# Side chains at the interface of a minibinder and a sugar phosphotransferase

Our target is a protein-N(Pi)-phosphohistidine--sugar phosphotransferase from Lactobacillales.

Here is its sequence: MPARILVACGNGIATSTVVASKIRSFMEDKGLPVDTTQTKLMEVPGKVEGFDLLVTTGEFDGKTHGVPYVKGMPILTGIGADNTFNEIYKIIKEKEG

And here is the starting minibinder: SNEYGVSEKEMREILKKYGGAIRNFRKRMLDIARLGGKDALDNIDEIFSEMRKHIAALGPKHLFLNLLVDEIRAEVDRVIKELQ

Predicted structure:
Amino acid sequence: MPARILVACGNGIATSTVVASKIRSFMEDKGLPVDTTQTKLMEVPGKVEGFDLLVTTGEFDGKTHGVPYVKGMPILTGIGADNTFNEIYKIIKEKEG
Amino acid sequence: SNEYGVSEKEMREILKKYGGAIRNFRKRMLDIARLGGKDALDNIDEIFSEMRKHIAALGPKHLFLNLLVDEIRAEVDRVIKELQ
Repeated sequence: MPARILVACGNGIATSTVVASKIRSFMEDKGLPVDTTQTKLMEVPGKVEGFDLLVTTGEFDGKTHGVPYVKGMPILTGIGADNTFNEIYKIIKEKEG
Repeated sequence: SNEYGVSEKEMREILKKYGGAIRNFRKRMLDIARLGGKDALDNIDEIFSEMRKHIAALGPKHLFLNLLVDEIRAEVDRVIKELQ
């Protein structure tokens, strides 16, 4: 089953849609397709359990229930994006095994 | 170029390295604007603020890239206005 990534951005679904699309495209190109689910930042503690990775573009300091957390703003700006994508890949790759 | 302390050669090298990222940033901001309209404005403000911080972190010779970011913001604002 594909890994499941929860994507959470501040007030808008449009931002998380763009981030989720870029993550899915990157991971498909790497041979590890993933599923993404979008939510609001305030709903993350109630939803994150059971996901393999949390990606946010706003500040988040709530409970993650042991789910790894990556800050996704570089995916939107494009500066530092390679490092962000490589971190996502490493986390998802480690779960493959 | 003197305004930013960067030679024409340095500017070309920086644009070669970061031009693609700026072009893709433009596409993403326009996508967000079209998807969210005026409801996306607070998020767009935050993202542009972060983009300027990311450019600043590259060093002072990269600050001229904000001229491109300024043009992208104007384009985003126009798209949102047209959707209203």

Every structure and binding outcome here is a computational prediction, and none comes from an experiment.

## Around the target's Thr77, Ala14 and Asn11

Let's begin with H54Q, on the binder's second helix. His54 lies against the target's Met73, Pro74, Thr77 and Ile79, and hydrogen-bonds to Thr77. The mutant comes out ahead in the prediction and becomes the parent sequence, the design we build on and compare against. Gln54 keeps the hydrogen bond and the contacts with Thr77 and Ile79, although the binder's Leu58 loses touch with Ile79. A flexible amide may make that bond more comfortably than a rigid ring.

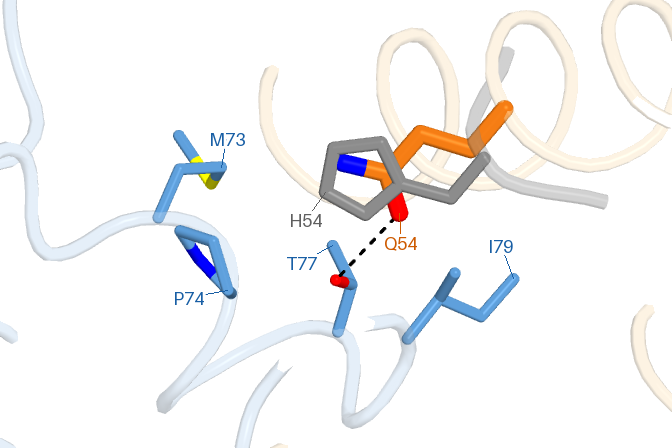
H54Q, with the old side chain in gray, the new one in orange, and the target's Met73, Pro74, Thr77 and Ile79 in blue. Each close-up shows one of several predicted models, with close polar atoms joined by dashes; the description keeps to bonds found in a majority of the models.

Now take G36A, on the first helix, where Gly36 only grazes the target's Ala14. Computed binding goes down, so we keep glycine. Alanine also just grazes Ala14, and despite some gains elsewhere, the binder's Leu35 loses contact with the target's Thr17. Perhaps the added methyl group nudges this end of the helix out of position.

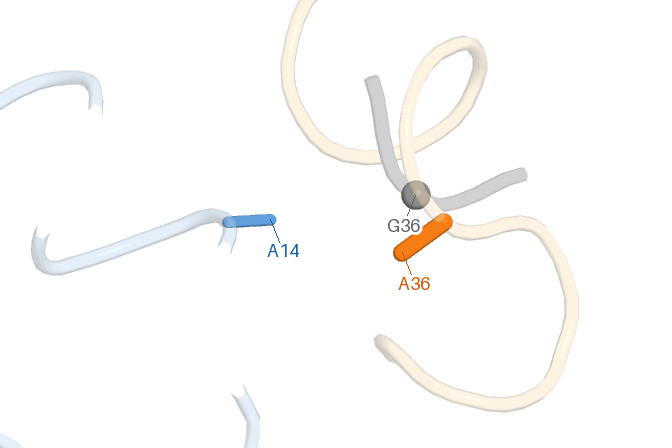
G36A is shown beside the target's Ala14.

In N43G, we replace a second-helix asparagine that rests on the target's Asn11 and hydrogen-bonds to its backbone and to Thr15. The modelled interface improves greatly, and the substitution joins the parent sequence. Gly43 hardly reaches either target residue, while the binder's Asp42 now meets Asn11. Hydrogen bonds have to repay the cost of stripping water from polar groups, and the asparagine's may have been too poorly arranged to do so.

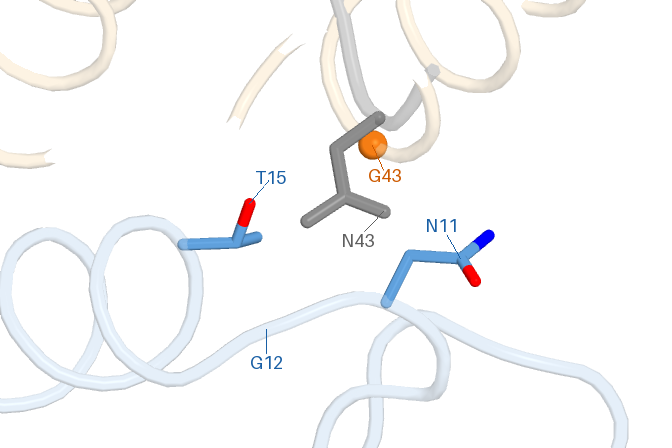
N43G appears with the target's Asn11, Gly12 and Thr15.

## The target's Thr77 to Ile79 stretch

Back at position 54, Q54V replaces the glutamine that hydrogen-bonds to the target's Thr77 and touches Ile79. This mutant falls behind in the prediction, and glutamine stays. Valine reaches Ile79 but not Thr77, and among other shifts, the binder's Ala21 comes away from the target's Gly78 and Ile79. A short, branched, nonpolar side chain probably lacks the reach that this site favors.

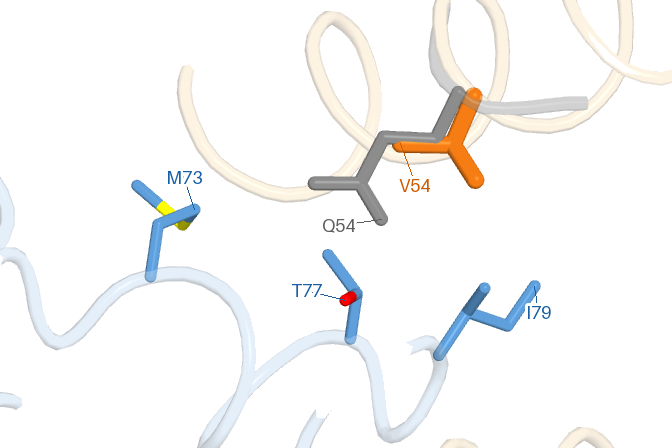
Q54V is shown with the target's Met73, Thr77 and Ile79.

What about Ala21 itself? In the parent sequence, this first-helix residue sits against the target's Gly78 and Ile79, and A21N gives it a larger, polar side chain. The substitution is predicted to weaken binding sharply, and we leave it out. The mutant cannot be placed reliably on the target, so we have no new contacts to read. One plausible explanation is that the helix approaches this loop too closely to admit an amide.

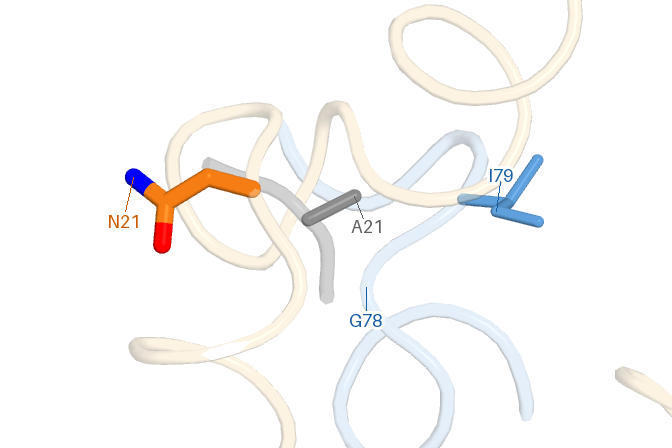
A21N is laid onto the parent sequence's pose, next to the target's Gly78 and Ile79.

## Between the target's Lys22 and Leu76

Further along the first helix we come to R28N. Arg28 touches the target's Val18, Lys22 and Leu76 and hydrogen-bonds to the backbone of Ile75, with its positive charge near that of Lys22. Computed binding goes up by a large margin, and we carry Asn28 forward.

Asparagine hydrogen-bonds to the target's Lys22 and to the backbone of both Ile75 and Leu76. Elsewhere, the binder's Asp42 eases away from the target's Asn11. The likely lesson is that a neutral amide relieves the repulsion between like charges and turns the lysine into a partner, while still satisfying the backbone.

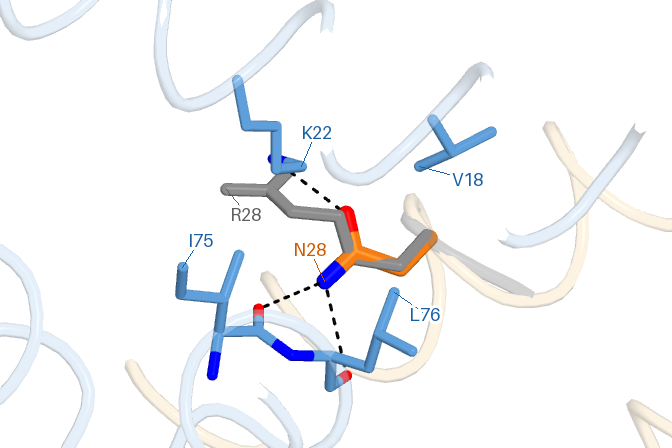
R28N appears among the target's Val18, Lys22, Ile75 and Leu76.

## The target's Asn11 loop

With G43E, we put a long acidic side chain where glycine only brushes the target's Asn11 and Thr15. Computed binding is essentially unchanged, and Gly43 remains. Glutamate contacts the target's Gly12 and hydrogen-bonds to the side chain and backbone of Thr15, while the binder's Glu46 loses its bond to Asn11. These changes may offset each other. Notice that position 43 need not be small, so the earlier gain probably came from removing something particular to asparagine.

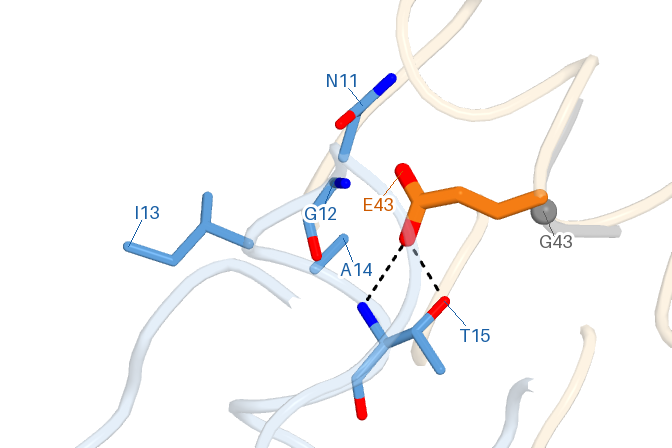
G43E is shown along the target's stretch from Asn11 to Thr15.

Next door is D42V, at an aspartate that now makes only glancing contact with the target's Asn11. The mutant comes out about level in the prediction, so the parent sequence stands. Valine is just as marginal a neighbor for Asn11, which suggests that the interface depends little on this side chain.

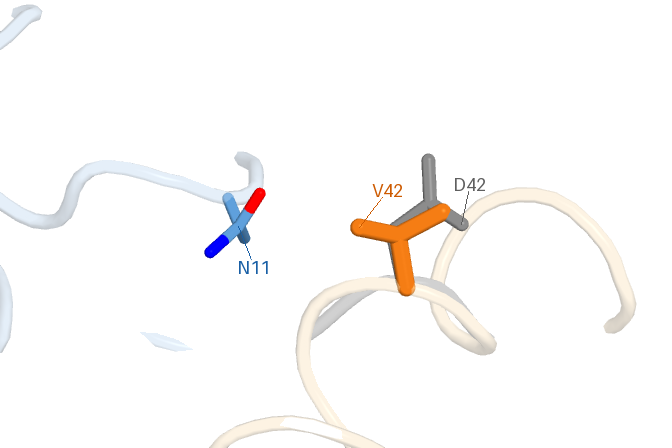
D42V appears beside the target's Asn11.

One helical turn along, E46V replaces the glutamate that hydrogen-bonds to the target's Asn11. The modelled interface holds steady, and we retain Glu46. Valine leans against Asn11 without the bond. Either the new contact compensates, or a bond that probably competes with water was worth little.

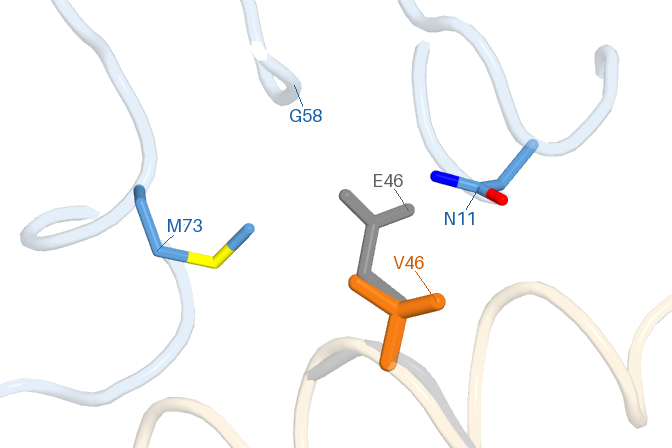
E46V is shown with the target's Asn11, Gly58 and Met73.

## The surfaces around the target's Ile79 and Ala14

Consider M51T, on the second helix, where methionine lies across the target's Thr77 and Ile79. We see no real change in computed binding, and methionine stays. Threonine keeps Thr77 but loses Ile79, and the binder's Asn28 fits less closely against the target's Lys22. Apparently the full length of methionine is dispensable.

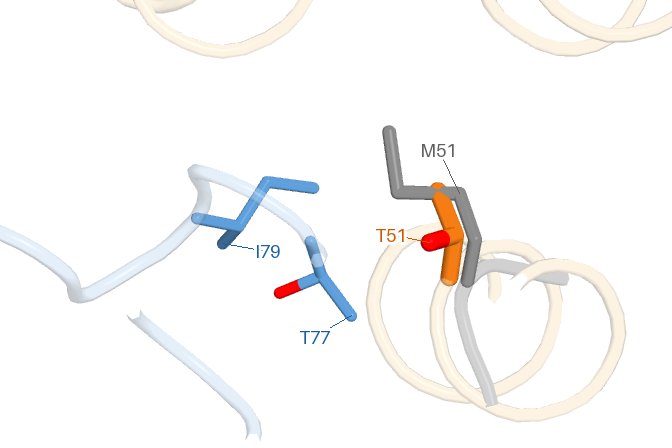
M51T appears with the target's Thr77 and Ile79.

On the first helix, L35I swaps a leucine touching the target's Thr17 for its isomer. The substitution is predicted to leave binding much as it is, and is not carried forward. Isoleucine touches Ala14 as well as Thr17, but the two similarly sized hydrophobic side chains seem to cover this surface about equally well.

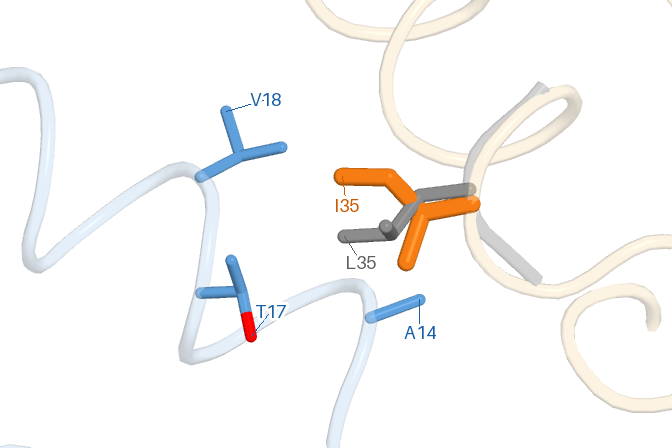
L35I is shown against the target's Ala14, Thr17 and Val18.

Now return to Met51 and its contacts with the target's Thr77 and Ile79, this time with M51Y. The modelled interface deteriorates badly, so we keep the parent sequence. Tyrosine still meets both residues, but the binder's Ala21 loses its contact with Ile79. Since the smaller threonine is tolerated, we can suspect bulk: a stiff aromatic ring may prop the binder away from the target's loop.

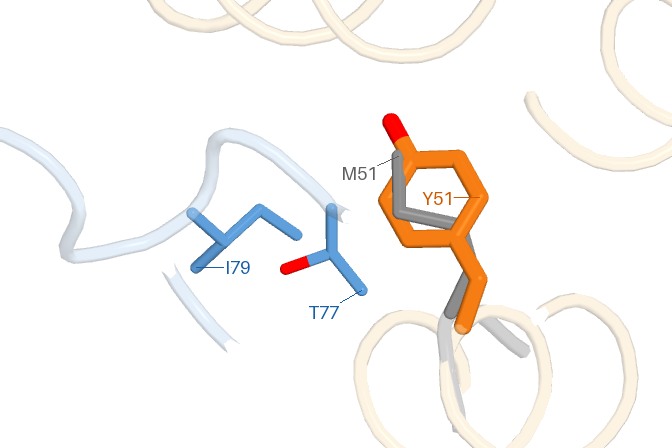
M51Y appears next to the target's Thr77 and Ile79.

A turn further on, I55K puts lysine in place of an isoleucine that only skims the target's Ile79. The mutant comes out far behind in the prediction and is set aside. Lys55 makes no consistent contact with the target, while the binder's Asp42 settles against the target's Asn11. These contacts don't explain the drop. Possibly isoleucine supports the binder's own hydrophobic core, where a charge would be costly.

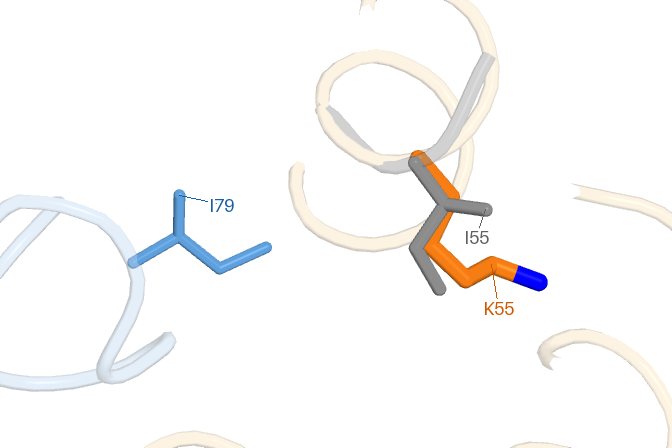
I55K is shown near the target's Ile79.

Then there is I22F, at a first-helix isoleucine with no lasting contact with the target. Computed binding scarcely moves, and Ile22 stays. Phenylalanine does not engage the target either, though the binder's Asp42 again meets the target's Asn11. Presumably the ring finds room without upsetting the binding face.

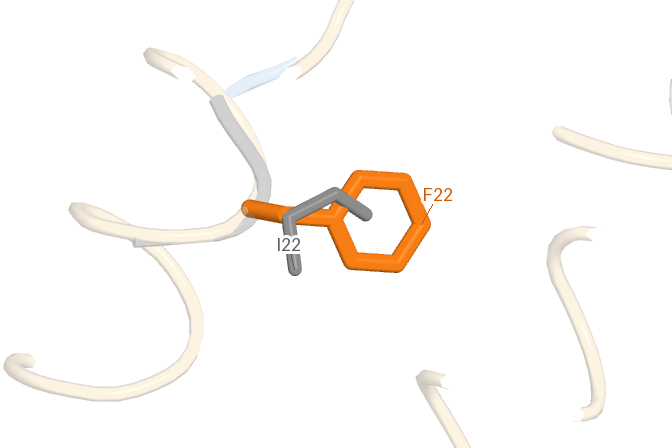
I22F is shown with no target residue close enough to draw.

Our next substitution, I32W, changes a first-helix isoleucine nestled against the target's Ala14, Thr15 and Val18. Computed binding goes down steeply, and the parent sequence keeps isoleucine. Tryptophan holds those contacts and even adds a hydrogen bond to Thr15. But look elsewhere: the binder's Asn28 loses its close fit with the target's Lys22 and Leu76, and the binder's Ile47 parts from the target's Met73. The large ring probably acts as a wedge, costing more nearby than it gains locally.

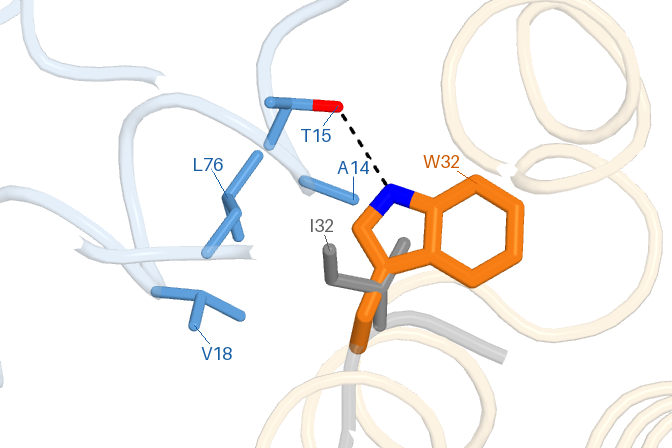
I32W appears among the target's Ala14, Thr15, Val18 and Leu76.

## Beside the target's Met73

With Q54R, we revisit the glutamine that hydrogen-bonds to the target's Thr77 and rests against Ile79. The prediction is roughly a tie, so Gln54 remains. Arginine lies along the target's Met73, Pro74 and Thr77 without the hydrogen bond. That bond alone, then, cannot be the story, especially as histidine also makes it. What glutamine and arginine share, and what may matter, is a long, flexible side chain that reaches Thr77.

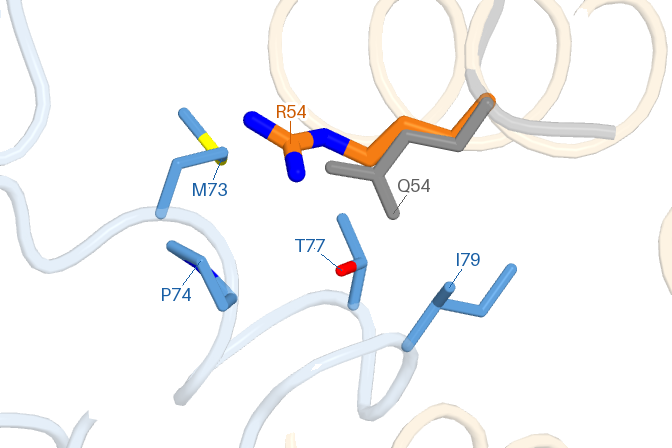
Q54R is shown with the target's Met73, Pro74, Thr77 and Ile79.

Nearby, E50R reverses the charge of a second-helix glutamate that touches the target's Met73. The modelled interface is about as good as before, and we keep Glu50. Arginine also touches Met73, and the binder's Gln54 gains a hydrogen bond to the backbone of the target's Ile79. The Met73 contact probably relies on the hydrocarbon stem that both side chains have, whatever the charge at the tip.

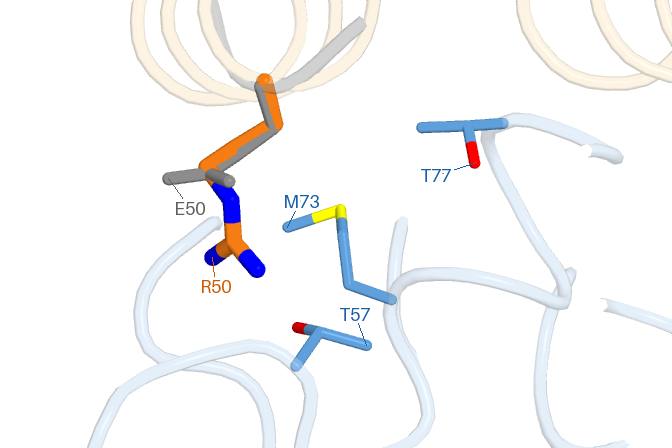
E50R appears with the target's Thr57, Met73 and Thr77.

## The interface as a whole

The best design in the series carries H54Q, N43G and R28N, and it comes out far ahead of the start in the prediction, with a confidently modelled interface.

Here is its sequence: SNEYGVSEKEMREILKKYGGAIRNFRKNMLDIARLGGKDALDGIDEIFSEMRKQIAALGPKHLFLNLLVDEIRAEVDRVIKELQ

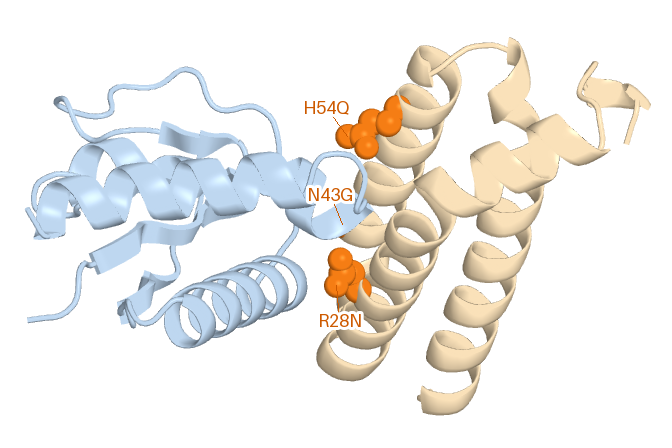
The whole complex shows the target in pale blue and the binder in pale orange, with orange spheres marking the residues that differ from the start.

So what does this target want from a binder? The predictions favor a close, largely hydrophobic fit over two surfaces. Along the target's Met73 to Ile79 stretch, the binder supplies Tyr18, Ala21, Phe25, Ile47 and Met51, although positions 18, 25 and 47 are never varied here. Against the target's helix from Ala14 to Val18, it supplies medium-sized aliphatic side chains: isoleucine at 32, and leucine or isoleucine at 35.

Among the binder's polar positions, the predictions favor a neutral amide at 28, bonding to the target's Lys22 and the backbone of Ile75 and Leu76. They favor a long, flexible side chain at 54, such as glutamine or arginine, and either glycine or glutamate over asparagine at 43. Positions 42, 46 and 50 tolerate the changes of charge that we have seen.

What they disfavor in the binder is arginine at 28 beside the target's lysine, valine at 54, lysine at 55, and extra bulk where the fit seems tight: asparagine at 21, tryptophan at 32, alanine at 36 and tyrosine at 51. In these models, a side chain that lets its neighbors sit well often counts for more than one that adds a hydrogen bond.